User: The target is a PilZ domain-containing protein from an unclassified Candidatus Omnitrophota bacterium, possibly a single domain, with this sequence: MVLGSKEKRQSPRINLRTALRCQVRGEPRFASAISDNLSATGVSFTFDKFIAPTTPVMLEINLLSRVLRPFGRIVWNLPLPHSDRNRLGVQFTELNPIEKKYLADFIDMHLTKI

The starting minibinder is: GLPYKDGLAFRVDDFEVEIKDGELFIYAIDAKDKANPVEISLPLEKSNQSFFFADPKDNTYSAKFNPKKPEEFTIEKIPKQ

Structure prediction before any mutation:
């Protein structure tokens, strides 16, 4: 039975449209985007180019009072029909402990809506 | 819109796949550490969608989703060059 199978844990995600910048490893420049959603372990966004999965990236993610600067890797790329745009999923690979705590608290606050 | 069944779950090769809440979840199962599968989730589209993803060992895959027959989801490993 599909229902009742062991539930896998997943990091909760919030639908957050905020400014971010993405730098592909080995390229000199950041390029701008708007996030689609955010979790403690990753972010997704729409971007004007294809980036192959496994590609390492550096991000700057604007969370109002703090900018997070995680390193990550592309884990999926979904080309959008009828455009040059792609949806990208990034898994964070490095995030300093202060930023990691801030992000976890930020996600928890938005999930609880207090 | 094209129908798909929410809550559908099945296995393709070494991946578990679930369709839930308008998203496609792919869980890459590592035989050495089943307790920590890598979760990949992406939005479902209304039309046929092709996309690319990576497993925890950095192998890459091409995937195709057919909205009319979601259980016929295919995943093909992309050969290294």
């Amino acid at each position: 039975m599909v229902l009742g199978s062991k539930e896998k844990r997943q990091s909760p995600r919030i639908n957050l449209r905020t400014a971010l910048r993405c730098q592909v490893r080995g390229e000199p420049r950041f390029a701008s985007a708007i996030s689609d959603n955010l979790s403690a372990t990753g972010v997704s966004f729409t971007f004007d180019k294809f980036i192959a999965p496994t590609t390492p990236v550096m991000l700057e993610i604007n969370l109002l009072s703090r900018v997070l600067r995680p390193f990550g890797r592309i884990v999926w790329n979904l080309p959008l029909p009828h455009s040059d745009r792609n949806r990208l999923g990034v898994q964070f690979t490095e995030l300093n402990p202060i930023e990691k705590k801030y992000l976890a608290d930020f996600i928890d606050m938005h999930l609880t809506k207090i | 819109g094209l129908p798909y069944k929410d809550g559908l779950a099945f296995r393709v090769d070494d991946f578990e796949v679930e369709i839930k809440d308008g998203e496609l979840f792919i869980y890459a199962i590592d035989a050495k550490d089943k307790a920590n599968p890598v979760e990949i989730s992406l939005p479902l589209e209304k039309s046929n969608q092709s996309f690319f993803f990576a497993d925890p060992k950095d192998n890459t895959y091409s995937a195709k989703f057919n909205p009319k027959k979601p259980e016929e989801f295919t995943i093909e490993k992309i050969p290294k060059q």

Where do they meet?

Expert: Along the target strand running from Arg73 to Pro79. Binder Phe52 and Ala54 pair with it through backbone hydrogen bonds, while nearby side chains cover target Trp76, Leu78, Phe50 and Pro53. Binder acids form salt bridges with target Arg73 and Arg87. All structures and binding effects here are computed, not measured, and may be mistaken. Each round edits the best design so far, called the reference.

User: Binder Tyr27 has no steady target contact, while Ala54 rests on target Pro53 and pairs with Val75. Suppose Y27W+A54Y were present. Would this become a poorer binder?

Expert: Yes, a much poorer one in the prediction. No reliable bound arrangement emerges. Tyrosine may be too large where the backbones meet, though the tryptophan could also contribute.

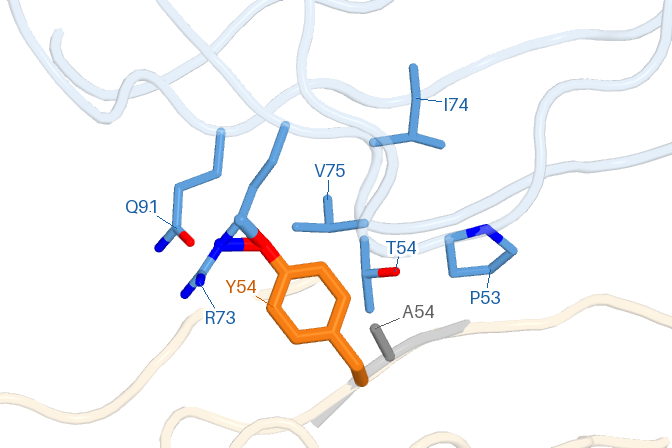
Binder edit A54Y near target Pro53, Arg73 and Val75, with the old side chain gray, the new one orange and target residues blue. Dashes in these pictures mark polar contacts in a single prediction; the text goes by what most predictions agree on, which may be fewer bonds.

User: Binder Ser41 hydrogen-bonds through its backbone to target Trp76, and Phe52 lies against target Phe50, Pro53 and Pro79. Is the S41E+F52Q variant predicted to bind more strongly?

Expert: No, it appears comparable. Glu41 gains a salt bridge with target Arg13 and a hydrogen bond to Asn37. Gln52 keeps the strand pairing but loses target Pro79, and binder Glu45 loses its bridge to target Arg87. Gains and losses may cancel.

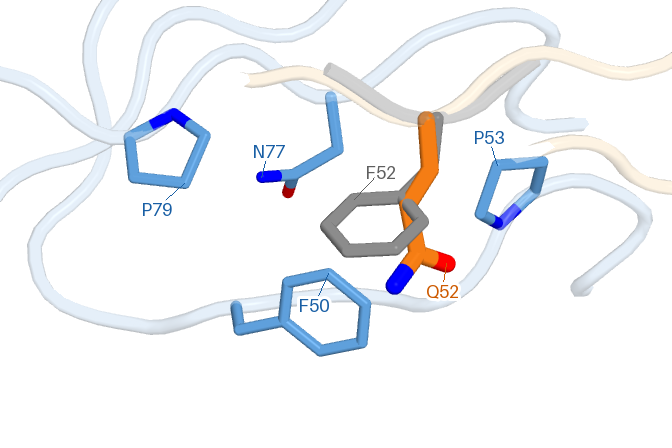
F52Q beside target Phe50, Pro53, Asn77 and Pro79.

User: Binder Leu42 sits against target Trp76, while Tyr27 and Glu39 make no lasting contact. Is Y27R+E39Y+L42R likely to strengthen binding?

Expert: No, it probably weakens it greatly. Arg42 still meets target Trp76, Tyr39 grazes target Gln10, and Arg27 reaches nothing. Putting a charge into a hydrophobic contact could be costly, but that edit is not isolated.

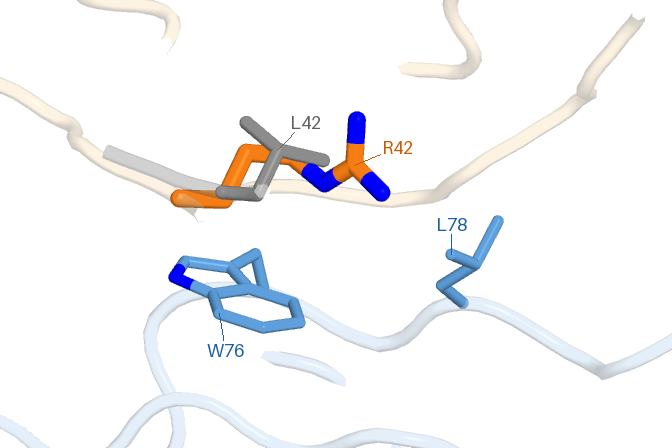
L42R beside target Trp76 and Leu78.

User: Binder Ser41 and Ala54 make backbone bonds to target Trp76 and Val75, respectively. If S41T+A54Y were adopted, would it be worth keeping?

Expert: No, predicted binding declines sharply, and the binder's placement is uncertain. Tyr54 has now given this result with two different partners, which suggests its ring obstructs the strand pairing.

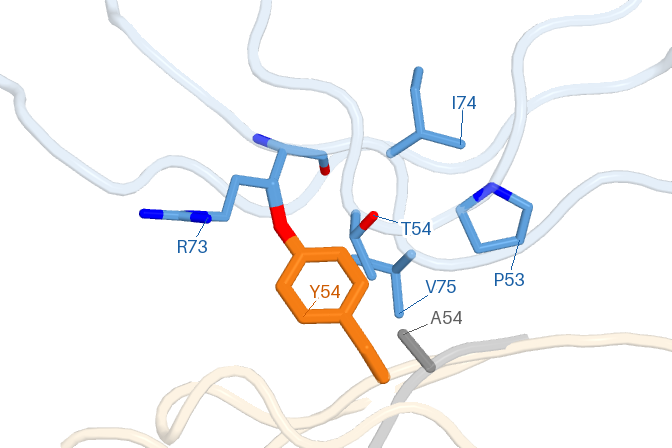
A54Y among target Pro53, Thr54, Arg73, Ile74 and Val75.

User: Binder Phe53 covers target Trp76, Ala54 pairs with target Val75, and Asp55 bonds through its backbone to target Arg73. Suppose F53L+A54F+D55L were present. Would binding suffer?

Expert: Yes, severely, by prediction. No dependable complex forms. Another ring at 54 fits the crowding explanation, although losing the aromatic at 53 or the acid at 55 may matter too.

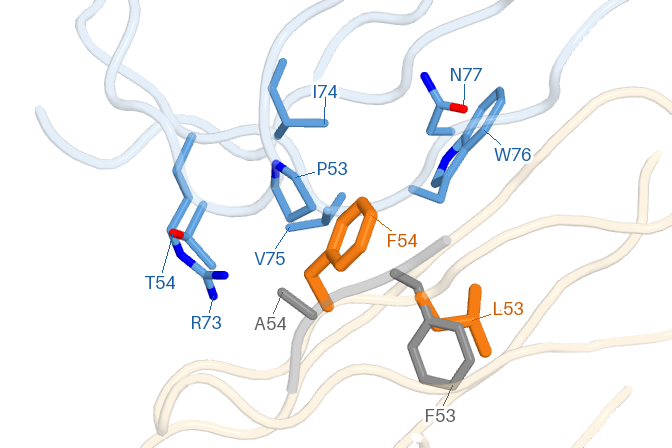
A54F and F53L facing target Pro53 and the strand from Arg73 to Asn77.

User: Binder Leu42 touches target Trp76, and Asp58 contacts target Thr54 and forms a salt bridge with Arg73. Is the L42Y+D58Y variant predicted to bind more strongly?

Expert: No, it appears to bind far more weakly. Tyr42 reaches target Leu78 as well as Trp76. Tyr58 still touches target Thr54 and Arg73, but a hydrogen bond replaces the salt bridge. The lost charge pairing or the added bulk may outweigh the extra contact.

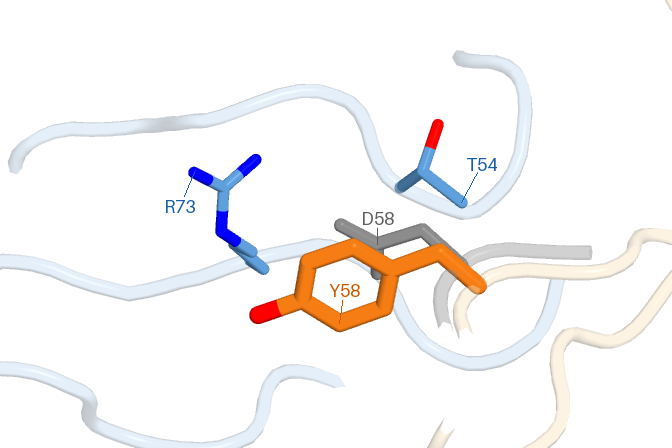
D58Y beside target Thr54 and Arg73.

User: Binder Gly7 has no regular contact, and Leu42 leans on target Trp76. Is G7K+L42V likely to strengthen binding?

Expert: No, it is probably neutral, so the starting design remains the reference. Lys7 stays clear of the target, and Val42 still meets target Trp76. A smaller aliphatic side chain seems sufficient there.

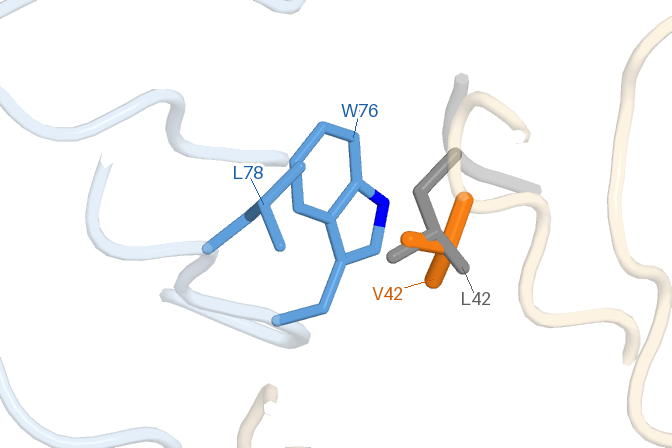
L42V beside target Trp76 and Leu78.

User: Binder Lys34 sits in a loop without steady contact, while Phe52 covers target Phe50, Pro53 and Pro79. If K34P+F52Y were adopted, would it be worth keeping?

Expert: Yes, predicted binding improves, and this becomes the reference. Tyr52 keeps those contacts and the backbone bond to target Asn77, Pro34 touches nothing, and the binder shifts on the target. Proline might stiffen the loop, or tyrosine might suit a partly exposed patch. The contacts do not settle which.

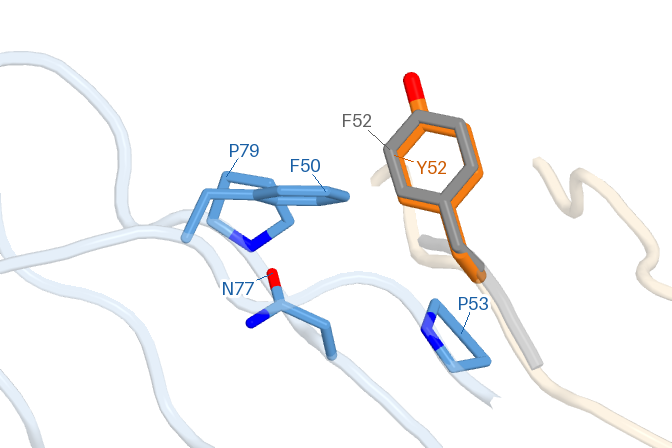
F52Y beside target Phe50, Pro53, Asn77 and Pro79.

User: Binder Glu39 now brushes target Lys8, Arg9 and Gln10, and Gln49 rests on target Leu78. Suppose E39D+Q49M were present. Would this become a poorer binder?

Expert: No, a better one in the prediction, and both edits join the reference. Asp39 lightly touches target Arg9 and Gln10, and Met49 lies on target Leu78. Methionine is plausibly a better hydrophobic partner for leucine, though either edit could be responsible.

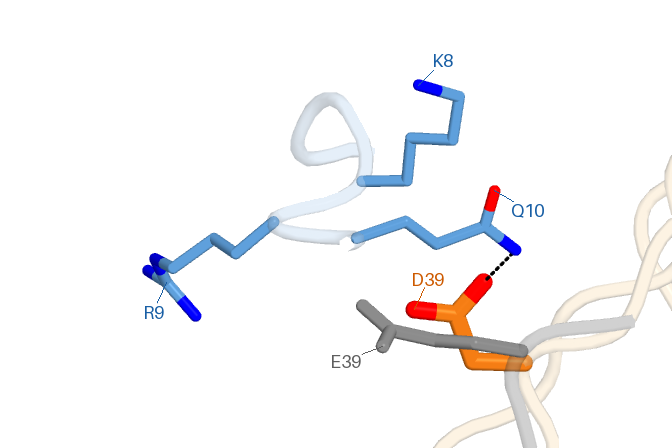
E39D near target Lys8, Arg9 and Gln10.

User: Binder Tyr27 skims target Leu3 and Ser5, while Asp30 has no stable contact. Is the Y27F+D30N variant predicted to bind more strongly?

Expert: No, it appears to bind more weakly. Phe27 settles against target Ser5 and Lys8, binder Glu18 gains a hydrogen bond to that serine, and Asn30 remains free. These added contacts do not explain the decline.

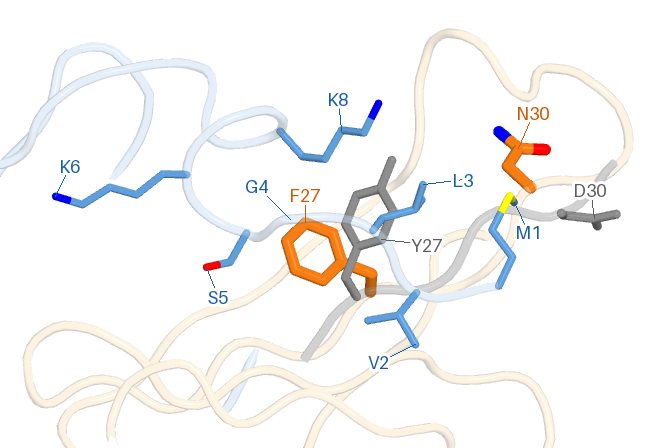
Y27F and D30N with the target's N-terminal residues, including Leu3, Ser5 and Lys8.

User: Binder Phe53 lies on target Trp76, and the backbone of Asp55 bonds to target Arg73. Is F53Y+D55N likely to strengthen binding?

Expert: No, it probably weakens it a great deal. Tyr53 stays on target Trp76, but Asn55 loses the bond and only grazes target Arg73. Removing a negative charge near arginine may hurt, as might the added hydroxyl at 53.

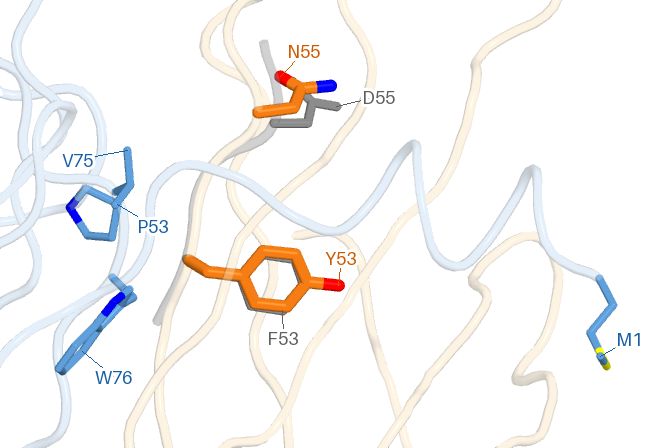
F53Y and D55N with target Pro53, Val75 and Trp76.

User: Binder Glu16 brushes target Leu3, and Asp55 has its backbone bond to target Arg73. If E16A+D55Q were adopted, would it be worth keeping?

Expert: No, predicted binding falls steeply. Ala16 skims target Met1 and Gln55 keeps the bond, but the binder shifts, separating its Asp58 from target Thr54 and breaking a bond between its Ser41 and target Arg13. Every replacement of Asp55 has accompanied a large predicted loss, suggesting the aspartate itself matters, though it never changes alone.

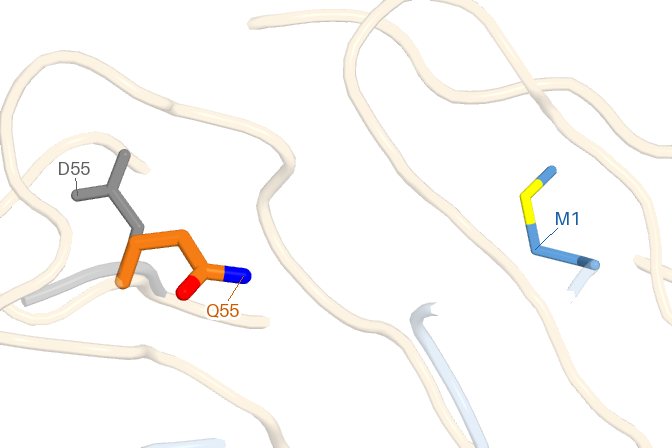
D55Q, shown with target Met1.

User: Binder Glu16 and Phe25 lightly touch target Leu3 and Gln10, respectively. Glu45 contacts target Leu78 and forms a salt bridge with Arg87. Suppose E16I+F25E+E45Y were present. Would this become a poorer binder?

Expert: Yes, the prediction is poorer. Ile16 presses on target Leu3, and Glu25 gains a salt bridge with target Arg9. Tyr45 keeps target Leu78 but only hydrogen-bonds to Arg87. The new charge pair may not repay the lost one.

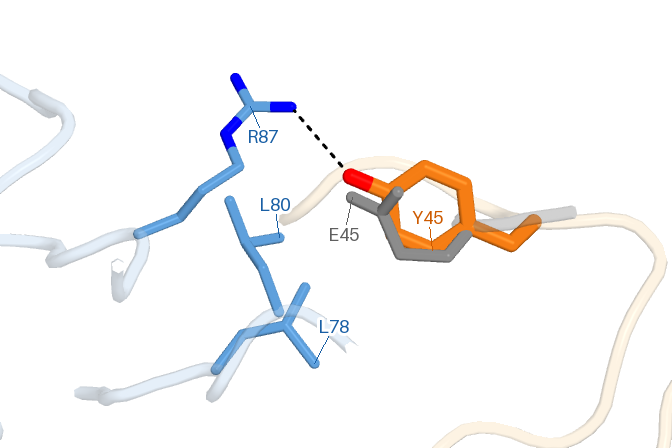
E45Y beside target Leu78, Leu80 and Arg87.

User: Binder Asp14 and Phe15 make no steady target contact, while Leu42 now touches target Trp76 and Leu78. Is the D14S+F15A+L42K variant predicted to bind more strongly?

Expert: No, it appears far weaker, with no trustworthy placement. Lysine puts a charge against a hydrophobic patch, as arginine does at 42. Removing the Phe15 ring might also loosen the binder's own fold.

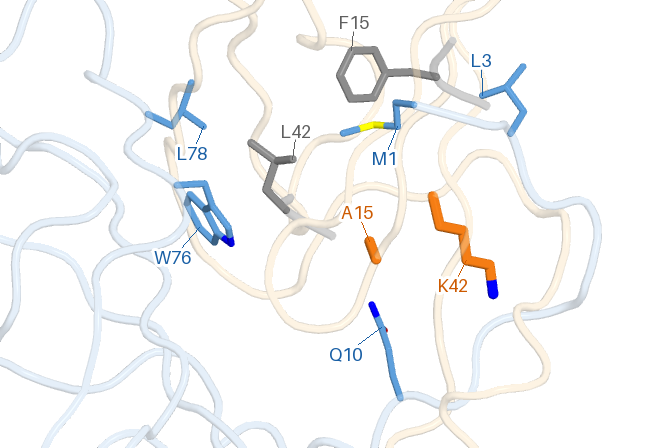
L42K and F15A laid onto the reference pose, with target Leu3, Gln10, Trp76 and Leu78.

User: Binder Asp13 has no lasting contact, and loop residue Pro56 grazes target Arg73. Is D13F+P56D likely to strengthen binding?

Expert: No, it probably weakens it. Phe13 finds no partner and Asp56 forms no salt bridge, still just skimming target Arg73, although binder Val38 gains contact with target Gln91. Proline may help shape the loop between binder Asp55 and Asp58.

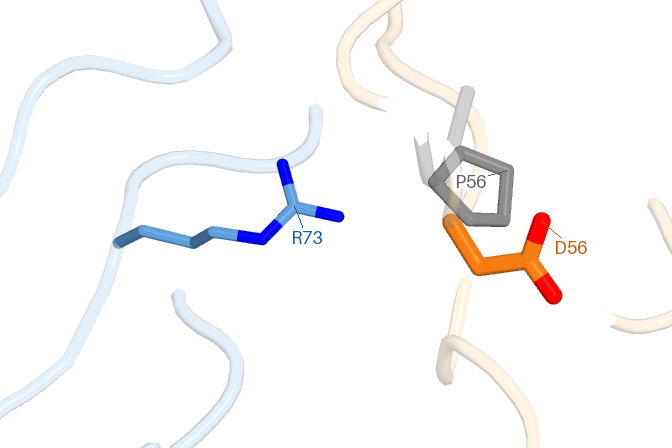
P56D near target Arg73.

User: Binder Glu16 and Pro56 have only glancing contacts, with target Leu3 and Arg73 respectively. If E16Q+P56S were adopted, would it be worth keeping?

Expert: No, predicted binding declines. Gln16 brushes target Met1, and Ser56 still brushes target Arg73. Such small contact changes explain little, but a second decline without Pro56 fits a role in holding the loop.

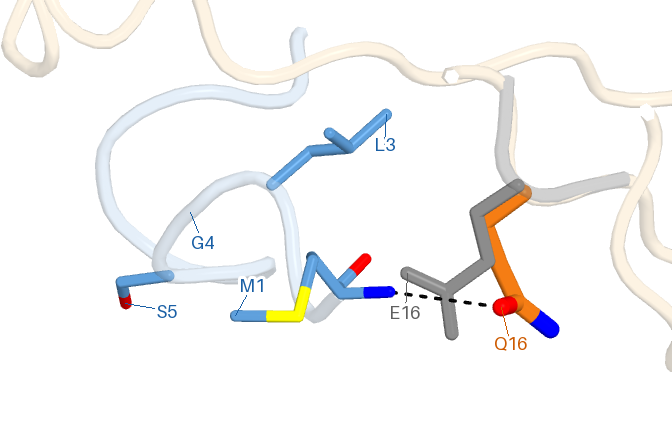
E16Q near target Met1, Leu3, Gly4 and Ser5.

User: Binder Asp14 has no steady contact, Glu16 skims target Leu3, and Asp58 meets target Thr54 and Arg73. Suppose D14H+E16R+D58E were present. Would binding suffer?

Expert: Yes, it is predicted to. His14 and Arg16 make no stable contact, while Glu58 keeps both partners and the salt bridge. The binder shifts, gaining hydrogen bonds to target Gln10 but losing the one from its Asp55 to target Arg73. The longer acid may disturb that geometry, although every variant replacing Glu16 also fares worse.

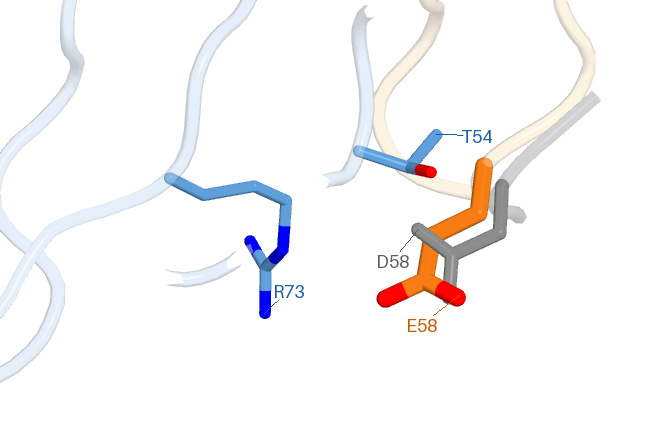
D58E beside target Thr54 and Arg73.

User: Binder Phe25 grazes target Gln10, Ile40 rests on target Trp76, and Leu42 touches target Trp76 and Leu78. Is the F25L+I40L+L42I variant predicted to bind more strongly?

Expert: Yes, it appears to, and it becomes the reference. Leu40 spans target Val75 and Trp76, Ile42 keeps Trp76, and Leu25 brushes target Lys6 and Arg9. Binder Asp39 closes on target Arg9, while Ser41 loses its backbone bond to target Trp76. Reshaped aliphatic side chains may fit more snugly, but no single edit can be credited.

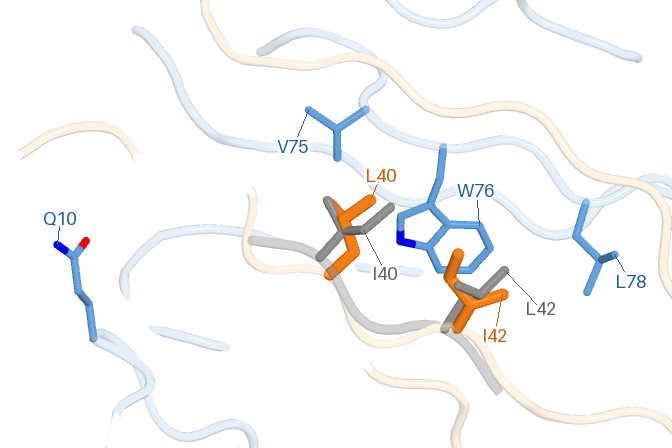
I40L and L42I beside target Val75, Trp76 and Leu78.

User: Which design comes out best overall?

Expert: That one, carrying F25L+K34P+E39D+I40L+L42I+Q49M+F52Y. It is predicted to bind far better than the start, with a confidently modelled interface. Its sequence is: GLPYKDGLAFRVDDFEVEIKDGELLIYAIDAKDPANPVDLSIPLEKSNMSFYFADPKDNTYSAKFNPKKPEEFTIEKIPKQ

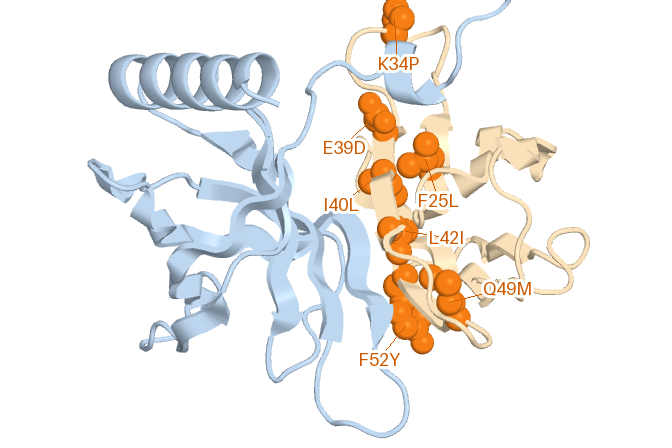
The whole final complex, with the target pale blue, the binder pale orange and side chains that differ from the start as orange spheres.

User: What does this target want from a binder?

Expert: The predictions favor a strand paired through binder positions 52 and 54 with target Asn77 and Val75. That goes with a small alanine at 54 and an aromatic at 52 over target Phe50 and Pro53. Binder Leu40, Ile42, Pro43 and Phe53 cover target Trp76, while Met49 and Phe51 cover target Leu78.

Around that hydrophobic center, they favor acids near the target's arginines: binder Asp55 and Asp58 by Arg73, Glu45 by Arg87, and Asp39 by Arg9. They disfavor rings at 54, positive charge or a bulky ring at 42, and replacing binder Glu16, Asp55, Pro56 or Asp58. All of these preferences are inferred from combined edits.